# A minibinder against a Streptomyces TetR-family regulator

The starting design is a 90-residue minibinder that sets three helices and adjoining loops against a TetR-family transcriptional regulator from Streptomyces. Every structure and binding outcome here is a computed prediction, with no measurement behind it.

Target sequence: MDVMSSERNGQSTRLPAGTPFDDTAHLKQQRAIRTRGTILNAAAAAFATDGFPQVTIKDIADGAEMTKGAVYFHFPNKEALAVAVLEEFYRRMQEAVNGALEHGDPTSPTTVVDVMRRLARAFHEDVFIHAGARLQIERPYIKAELPVPYVGTLKVLTELLDQCRTAGNLPKSTKPEALARALGSAVFGAQHISWVLNDREDIVERVEEIIDAFVPLH

Starting binder: DDDNDSELDYDLDDPDDEPDEVIERLSGKADKLLERAKAAGPGTKKAKRYRKRALKIIKRIRRAFKKFGGYGQPYMEIDLKEMEKELRKV

A model of the two together, with the target as the first chain:
């Protein structure tokens, strides 16, 4: 990583003395990160709107206001873009979960509820979450090695529910893994139906209904 | 319109230009020249001039990918061959 960035700039030891070449290399790295980000945002928007099978490199390039050549310089093909969008999707899902964990008592059901509410907001607001959700359904069309779906979120929910049960804050009959699967399945279905019927405008209300139905707070 | 072929060789050697910026400029110019060739009308002297310039730029795009190692070279090559096919119709 660091070797590729440094050697690419060609500024080993031959640069003029006293020059801010470290500043130049940093600026070039920031520009490259921004360019990849612009391409990925365009890809996420295209995948969310039109679906992976229909999207072309030209569509993505047009959305990024770039040529296909520049997109190909950064990504080998549409499949690599889908992988990168999914990686960004999981990173953003994890960020939402971490926000709840930083504030919450993991033995309280209110922390599970906060996780679900933060995920609902991500499903409402984030184009990478929109694209990622759609790409999960479209996996059969993507000829690439993809991150294993759903397992990370289900693992966190299971662990929180188990801690709640162990602490006495959920019924002893609670089956944490089964409840986590039920919650995960319900949220995924709700985001899909909300997208199709209401452009995701009601996903937060739909997730509140799921919480009320499945998570005993008393 | 003449801003263009001789300066592109220097762009490949310019240490201040990032590889993707070089390829963006070359690709944009090739696209523009193809559109100008089509607009000039098939078989016209002007269309033939635009075609010749566009073909030269496509060769420079290939050199840039070879020099810089772009990730999507096989797919870009398919697109470049299609552009060359369209240019030969002009």
């Amino acid at each position: 990583m660091d070797v590729m960035s440094s050697e690419r700039n060609g500024q080993s030891t031959r640069l003029p003395a006293g020059t801010p070449f470290d500043d130049t290399a940093h600026l070039k790295q920031q520009r490259a990160i921004r360019t990849r980000g612009t391409i990925l945002n365009a890809a996420a928007a295209a995948f969310a709107t039109d679906g992976f099978p229909q999207v072309t490199i030209k569509d993505i390039a047009d959305g990024a206001e770039m040529t296909k050549g520049a997109v190909y310089f950064h990504f080998p093909n549409k499949e690599a873009l889908a992988v990168a969008v999914l990686e960004e999707f999981y990173r953003r899902m994890q960020e939402a979960v971490n926000g709840a964990l930083e504030h919450g008592d993991p033995t309280s059901p209110t922390t599970v509820v906060d996780v679900m509410r933060r995920l609902a907001r991500a499903f409402h607001e984030d184009v990478f979450i929109h694209a990622g959700a759609r790409l999960q359904i479209e996996r059969p069309y993507i000829k690439a090695e993809l991150p294993v779906p759903y397992v990370g979120t289900l693992k966190v929910l299971t662990e929180l529910l188990d801690q709640c049960r162990t602490a006495g804050n959920l019924p002893k009959s609670t089956k944490p893994e089964a409840l986590a699967r039920a919650l995960g399945s319900a949220v995924f279905g709700a985001q899909h139906i909300s997208w199709v019927l209401n452009d995701r405008e009601d996903i937060v209300e739909r997730v509140e209904e799921i919480i009320d139905a499945f998570v005993p707070l008393h | 319109d003449d801003d263009n072929d001789s300066e592109l060789d220097y762009d490949l050697d310019d240490p201040d230009d990032e590889p993707d910026e070089v390829i963006e400029r070359l690709s944009g110019k090739a696209d523009k020249l193809l559109e100008r060739a089509k607009a000039a009308g098939p078989g016209t002297k002007k269309a033939k001039r635009y075609r010749k310039r566009a073909l030269k730029i496509i060769k420079r795009i290939r050199r840039a990918f070879k020099k810089f190692g772009g990730y999507g070279q096989p797919y870009m090559e398919i697109d470049l061959k299609e552009m060359e096919k369209e240019l030969r119709k002009v």

The binder sits mainly on the target helix carrying K68, G69, A70, Y72, F73 and H74. Binder helix 1 runs from target F73 and H74 toward the loop residues M66 and T67, helix 2 meets target Y72 and F73, and helix 3 lies against target K68, G69 and Y72. The loop between binder helices 2 and 3 hydrogen-bonds to the target's backbone, while acidic residues around the start of helix 1 reach target K28 and R31.

Each variant is made from the incumbent, the best design so far, and compared with it.

## The surface around target Y72 and F73

The first mutation, F65I, replaces a phenylalanine in binder helix 2 that rests against target Y72 and F73. Taken on its own, F65I appears to disfavor binding in the prediction. The variant has no reliable bound arrangement, so its contacts cannot be read. Isoleucine is still hydrophobic, but probably cannot cover these aromatic neighbors as a flat ring does.

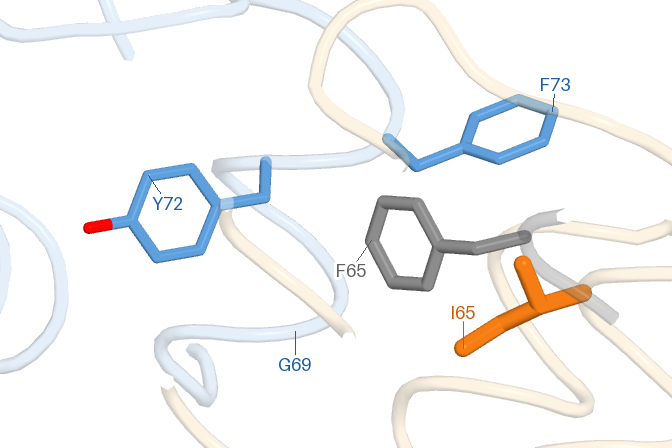
F65I beside target G69, Y72 and F73, with the old side chain in gray, the new one in orange and target residues in blue. The close-ups each come from a single predicted structure, whose polar contacts are dashed; the description keeps to bonds found in a majority of the models.

M76G removes the side chain that binder helix 3 lays over target G69 and Y72. For this mutation, the computed binding verdict is unfavorable, and the binder's placement becomes uncertain. Methionine likely fills the space above the target's glycine. A glycine on the binder would leave that space empty and may also loosen the helix.

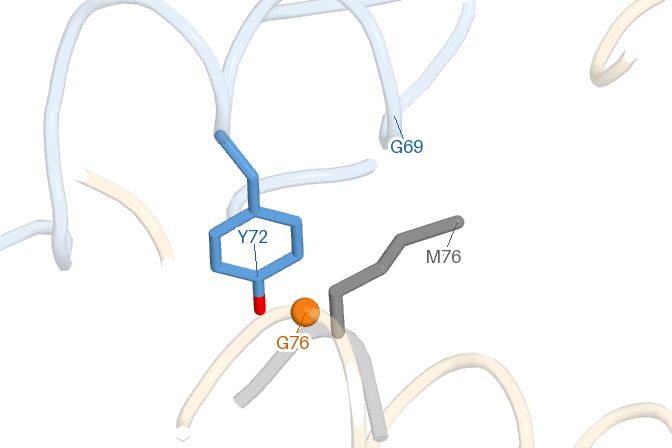
M76G with target G69 and Y72.

D79V, further along binder helix 3, replaces an aspartate that forms a salt bridge with target K68 and a hydrogen bond to target Y72. Following D79V, the binder is predicted to bind more weakly. No convincing complex emerges, but valine can neither pair with a charge nor hydrogen-bond through its side chain, which plausibly accounts for the loss.

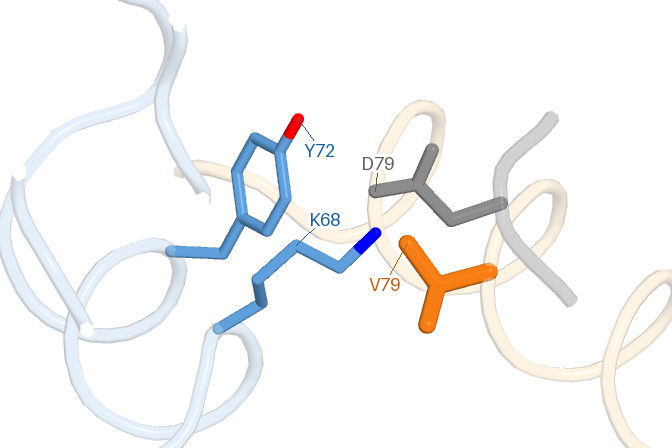
D79V with target K68 and Y72.

I23M changes an isoleucine in binder helix 1 that nestles against target G69 and F73. Modelled target engagement is reduced relative to the incumbent, and the new contacts cannot be assigned. Both residues are nonpolar, so shape is the likelier issue: a long, flexible methionine may fit poorly where a compact, branched residue sits.

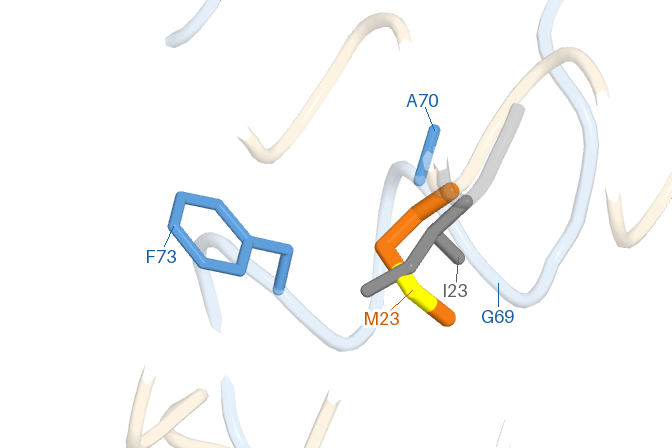
I23M with target G69, A70 and F73.

D20E lengthens an aspartate in binder helix 1 that lies against target F73 and H74 and hydrogen-bonds to the histidine. By itself, D20E is predicted to disfavor binding, and it leaves the docking unresolved. Since the charge is unchanged, the reach of the carboxylate probably matters.

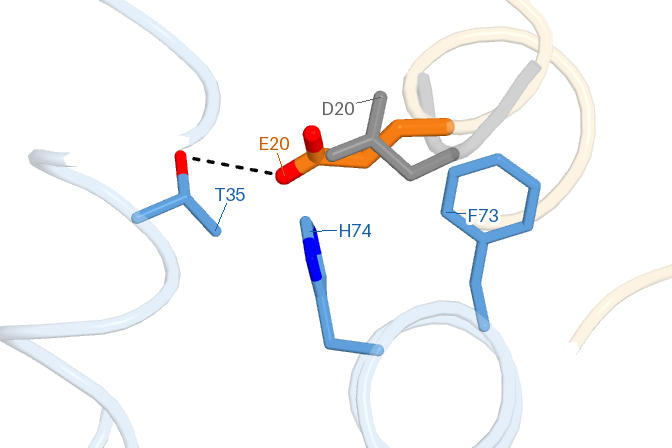
D20E with target T35, F73 and H74.

D20Q puts a neutral amide in place of that same binder aspartate, the hydrogen-bond partner of target H74. Here the predicted verdict on binding is unfavorable, again without a trustworthy complex to inspect. Glutamine and glutamate share an extra methylene, so excess length could explain both results, though the lost charge may contribute here.

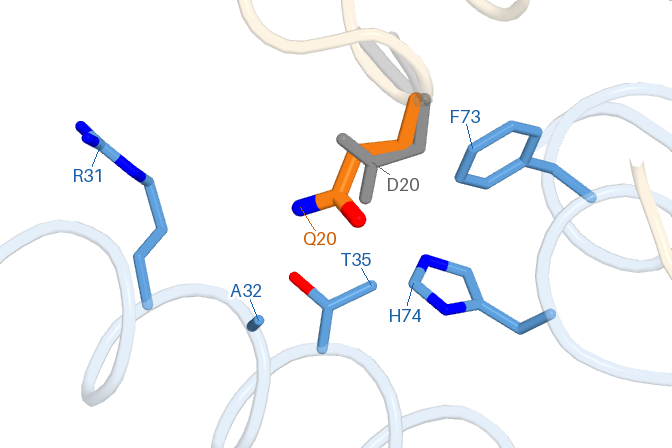
D20Q laid onto the earlier design's pose, with target R31, A32, T35, F73 and H74.

F65Q returns to the binder ring that contacts target Y72 and F73. With this mutation, the binder is expected to hold the target more weakly. It finds no well-defined placement, and a flexible, polar amide is presumably a poor substitute for aromatic packing.

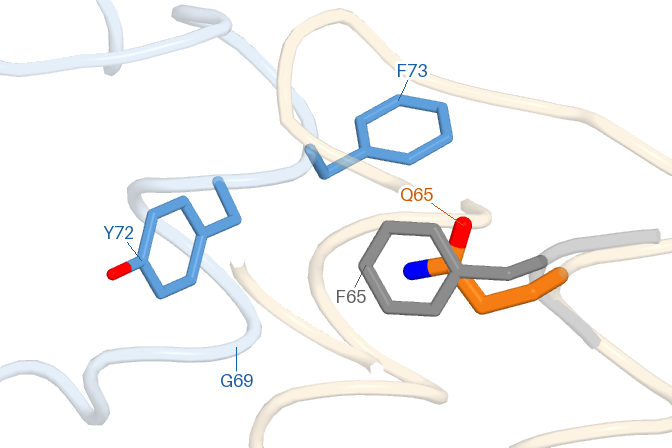
F65Q laid onto the earlier design's pose, with target G69, Y72 and F73.

F65V exchanges the same ring, against target Y72 and F73, for a small branched side chain. Predicted engagement falls below the incumbent's, and the bound geometry is again uncertain. Isoleucine, glutamine and valine all fall short, which suggests that binder position 65 needs the breadth of a ring as well as nonpolar character.

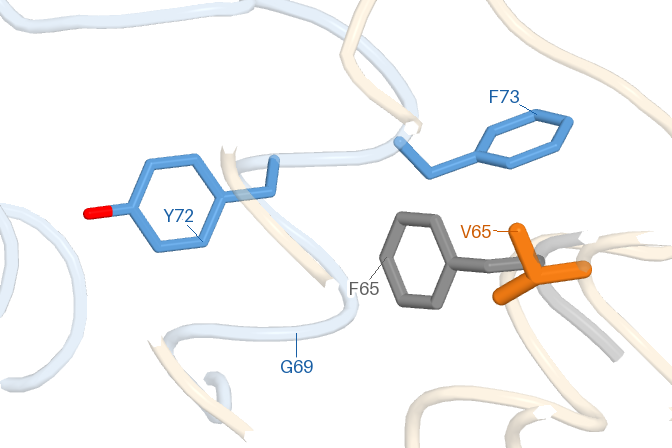
F65V with target G69, Y72 and F73.

I23V trims a carbon from the binder isoleucine that touches target G69 and F73. Taken alone, it appears binding-neutral in the model. Valine keeps the same partners. Set beside the methionine result, this suggests that branching close to the backbone matters more than the extra carbon. The starting design remains the incumbent.

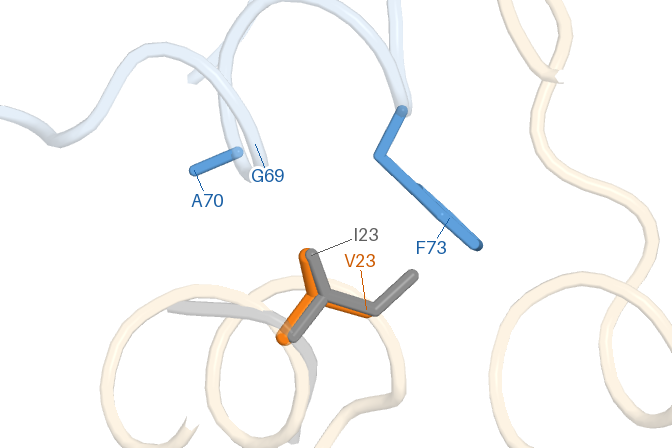
I23V with target G69, A70 and F73.

## Binder helix 1 and the loop leading into it

E18W replaces a binder loop glutamate that leans on target K28 and forms a salt bridge with it. Looking at E18W, the computed verdict is neutral. Tryptophan spreads across target L27, K28 and R31, while binder I23 loses contact with target F73. The added packing may roughly repay what is lost, and the mutation is not kept.

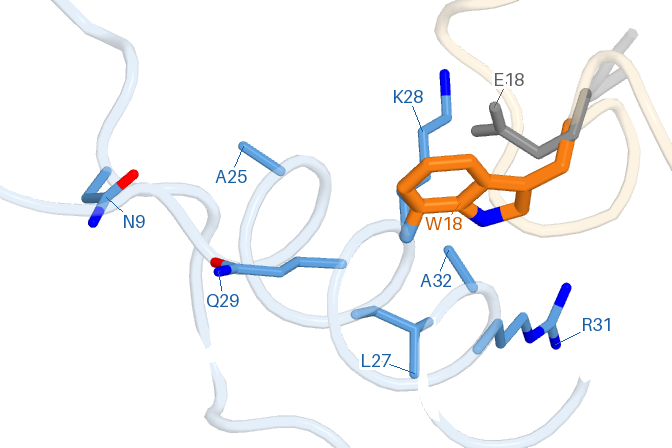
E18W with nearby target residues, including L27, K28 and R31.

D17L changes the neighboring binder aspartate, which has no persistent contact with the target. Following D17L, the binder is predicted to bind more strongly, and this variant becomes the incumbent. Leucine only grazes target K28. Elsewhere, binder Y71 gains a backbone hydrogen bond with target Y72, and binder I23 loses its contact with target F73. These contacts do not clearly explain the gain; removing a charge from a very acidic loop may alter how it settles.

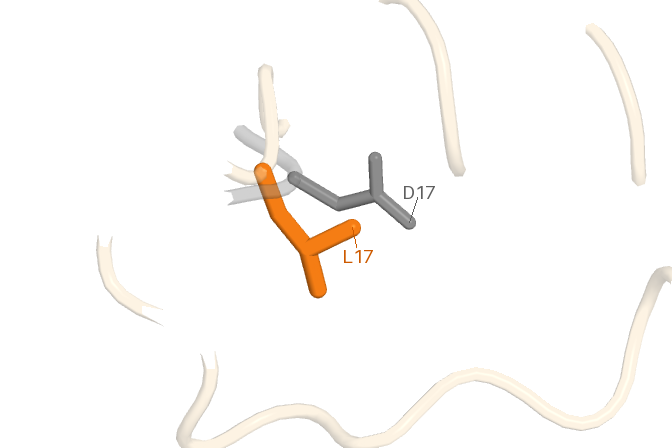
D17L, with no target residue close enough to be drawn.

D20E is now made on the D17L background, where the binder aspartate hydrogen-bonds to target T35 and H74 and rests on target F73 and H74. Modelled engagement is greatly reduced relative to the incumbent. Glutamate touches target A32, F73 and H74, but the hydrogen bonds are gone. This supports the inference from the earlier D20E and D20Q variants that a longer side chain overshoots its polar partners.

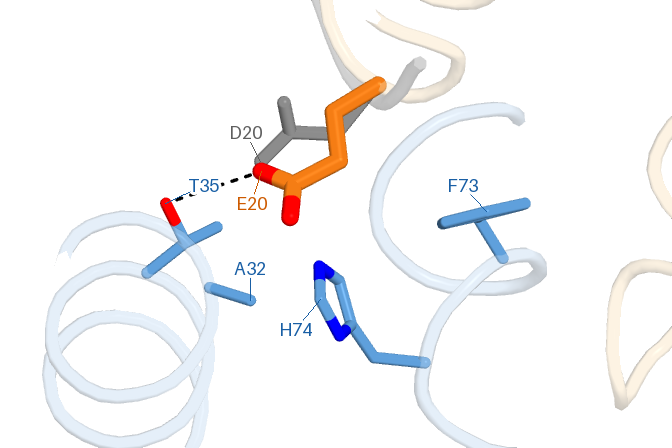
D20E with target A32, T35, F73 and H74.

E24Q neutralizes a glutamate in binder helix 1 that contacts target M66, T67 and A70 and hydrogen-bonds to the backbone and side chain of T67. On its own, E24Q is predicted to leave binding about the same, and it is not carried forward. Glutamine preserves all these interactions, so the site seems to depend on length and hydrogen bonding more than charge.

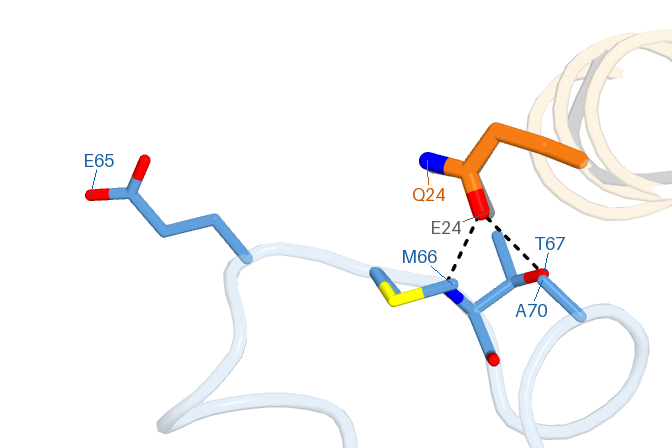
E24Q with target E65, M66, T67 and A70.

L17K places a positive charge where the binder leucine brushes target K28. The modelled binding verdict is unfavorable, so leucine stays. Lysine makes no lasting target contact, although binder I23 regains target F73. Repulsion from target K28 is possible, but aspartate also ranks below leucine, so a preference for an uncharged, nonpolar residue fits the series better.

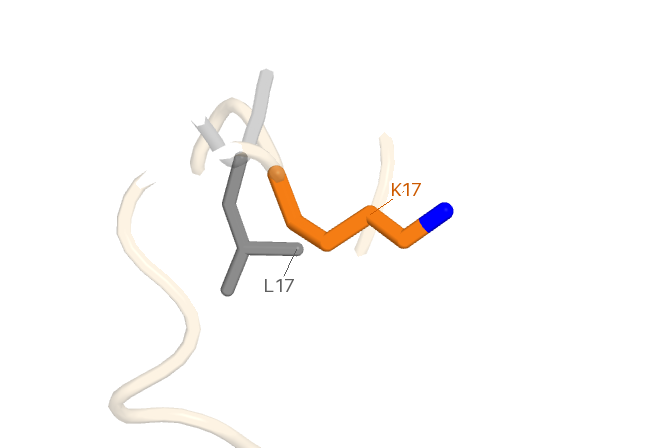
L17K, with no target residue near enough to be shown.

## The edge near target P76 and N77

Y75M replaces a tyrosine in binder helix 3 that lies against target Y72 and N77. After this mutation, predicted binding is stronger, and Y75M joins D17L in the incumbent. Methionine keeps only the contact with target Y72, and binder Y71 loses its backbone hydrogen bond to that residue. The contacts alone do not explain the improvement, though a flexible side chain may settle against the target ring with less strain.

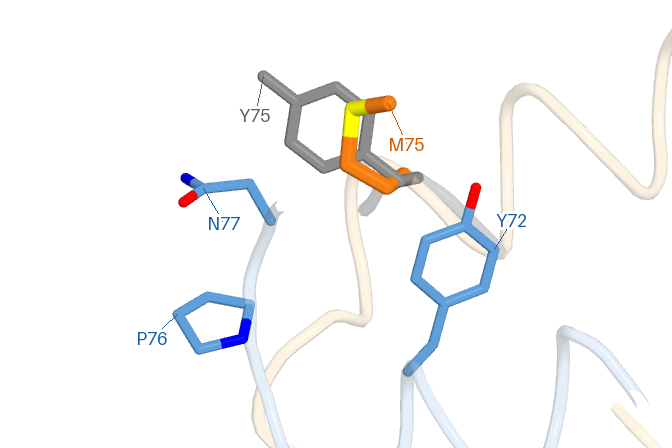
Y75M with target Y72, P76 and N77.

Y71F removes the hydroxyl from a binder loop tyrosine that now touches target N9, H74, F75 and P76 and shares a backbone hydrogen bond with target F73. Computed engagement is comparable to the incumbent's, so tyrosine stays. Phenylalanine retains the backbone bond and lies against target F73, H74 and F75. The ring and main chain appear to do most of the work.

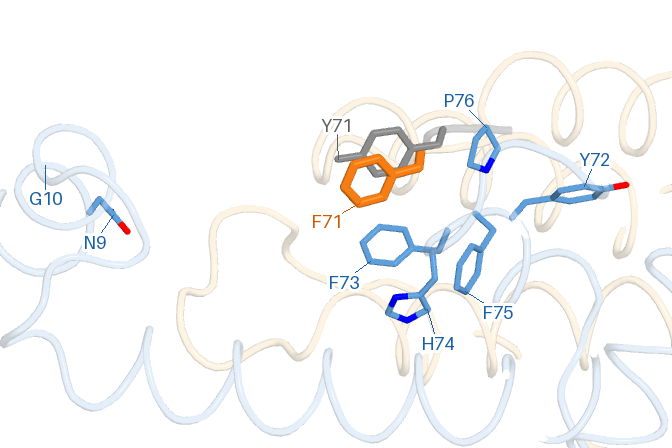
Y71F with nearby target residues, including N9, F73, H74, F75 and P76.

## The basic patch at target K28 and R31

E18D shortens the binder loop glutamate, which in this incumbent rests against target R31 and forms a salt bridge with it. Taken on its own, E18D appears to favor binding in the prediction, and it is kept. Aspartate holds the salt bridge without the packing. Binder D20 gains packing against target T35 and loses it against target H74, while binder E24 leaves target A70. A shorter acid may pair with arginine at less cost in flexibility, though the earlier tie with tryptophan suggests that packing can also serve here.

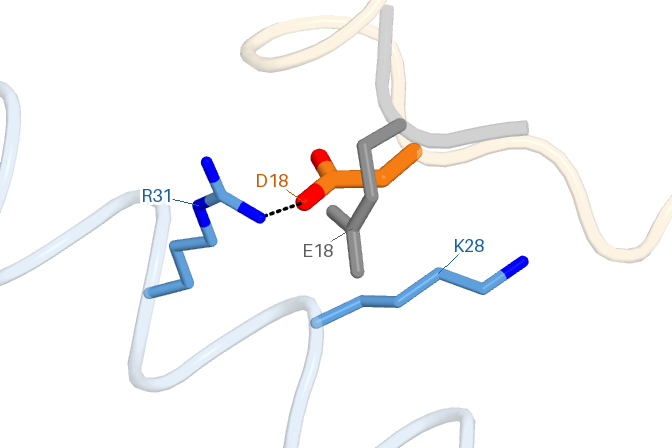
E18D with target K28 and R31.

## The interface as a whole

The best design carries D17L, E18D and Y75M, and its predicted binding ranks far above that of the start.

Final binder: DDDNDSELDYDLDDPDLDPDEVIERLSGKADKLLERAKAAGPGTKKAKRYRKRALKIIKRIRRAFKKFGGYGQPMMEIDLKEMEKELRKV

Its interface is modelled with confidence. The backbones of binder P15 and L17 hydrogen-bond to target K28, and binder D20 retains its hydrogen bond to target H74. Binder P19, I23, F65 and F68 gather around target F73, while binder F65, M75, M76 and D79 surround target Y72.

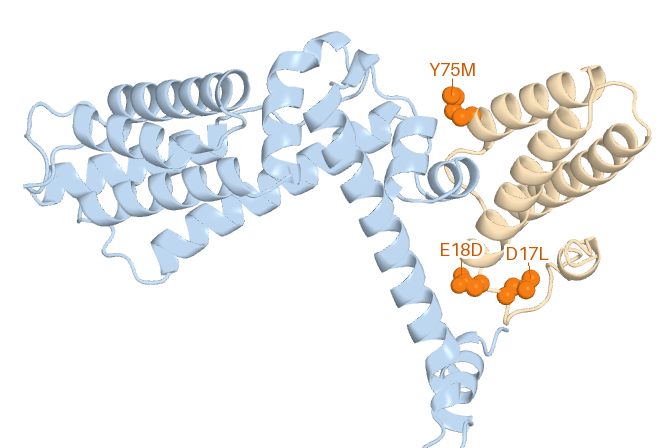
The final complex, with the target in pale blue, the binder in pale orange and the side chains that differ from the start as orange spheres.

The predictions favor a binder that covers target G69, Y72 and F73 with closely fitted nonpolar side chains. On the binder, that means phenylalanine at 65, a compact branched residue at 23, and methionines at 75 and 76. Alongside them, the backbone at binder positions 71 and 72 pairs with the target's, and either tyrosine or phenylalanine serves at 71.

Around this core, the predictions favor short acids: binder D20 at target T35 and H74, binder D79 at target K68, and binder D18 at target R31. Binder position 24 accepts glutamate or glutamine for hydrogen bonding to target T67, and position 17 does better with leucine than with either charged residue tried. The binder changes to avoid, as they are expected to weaken binding, are losing the ring at 65, stripping the side chain from 76, putting valine at 79 or methionine at 23, and especially lengthening the aspartate at 20.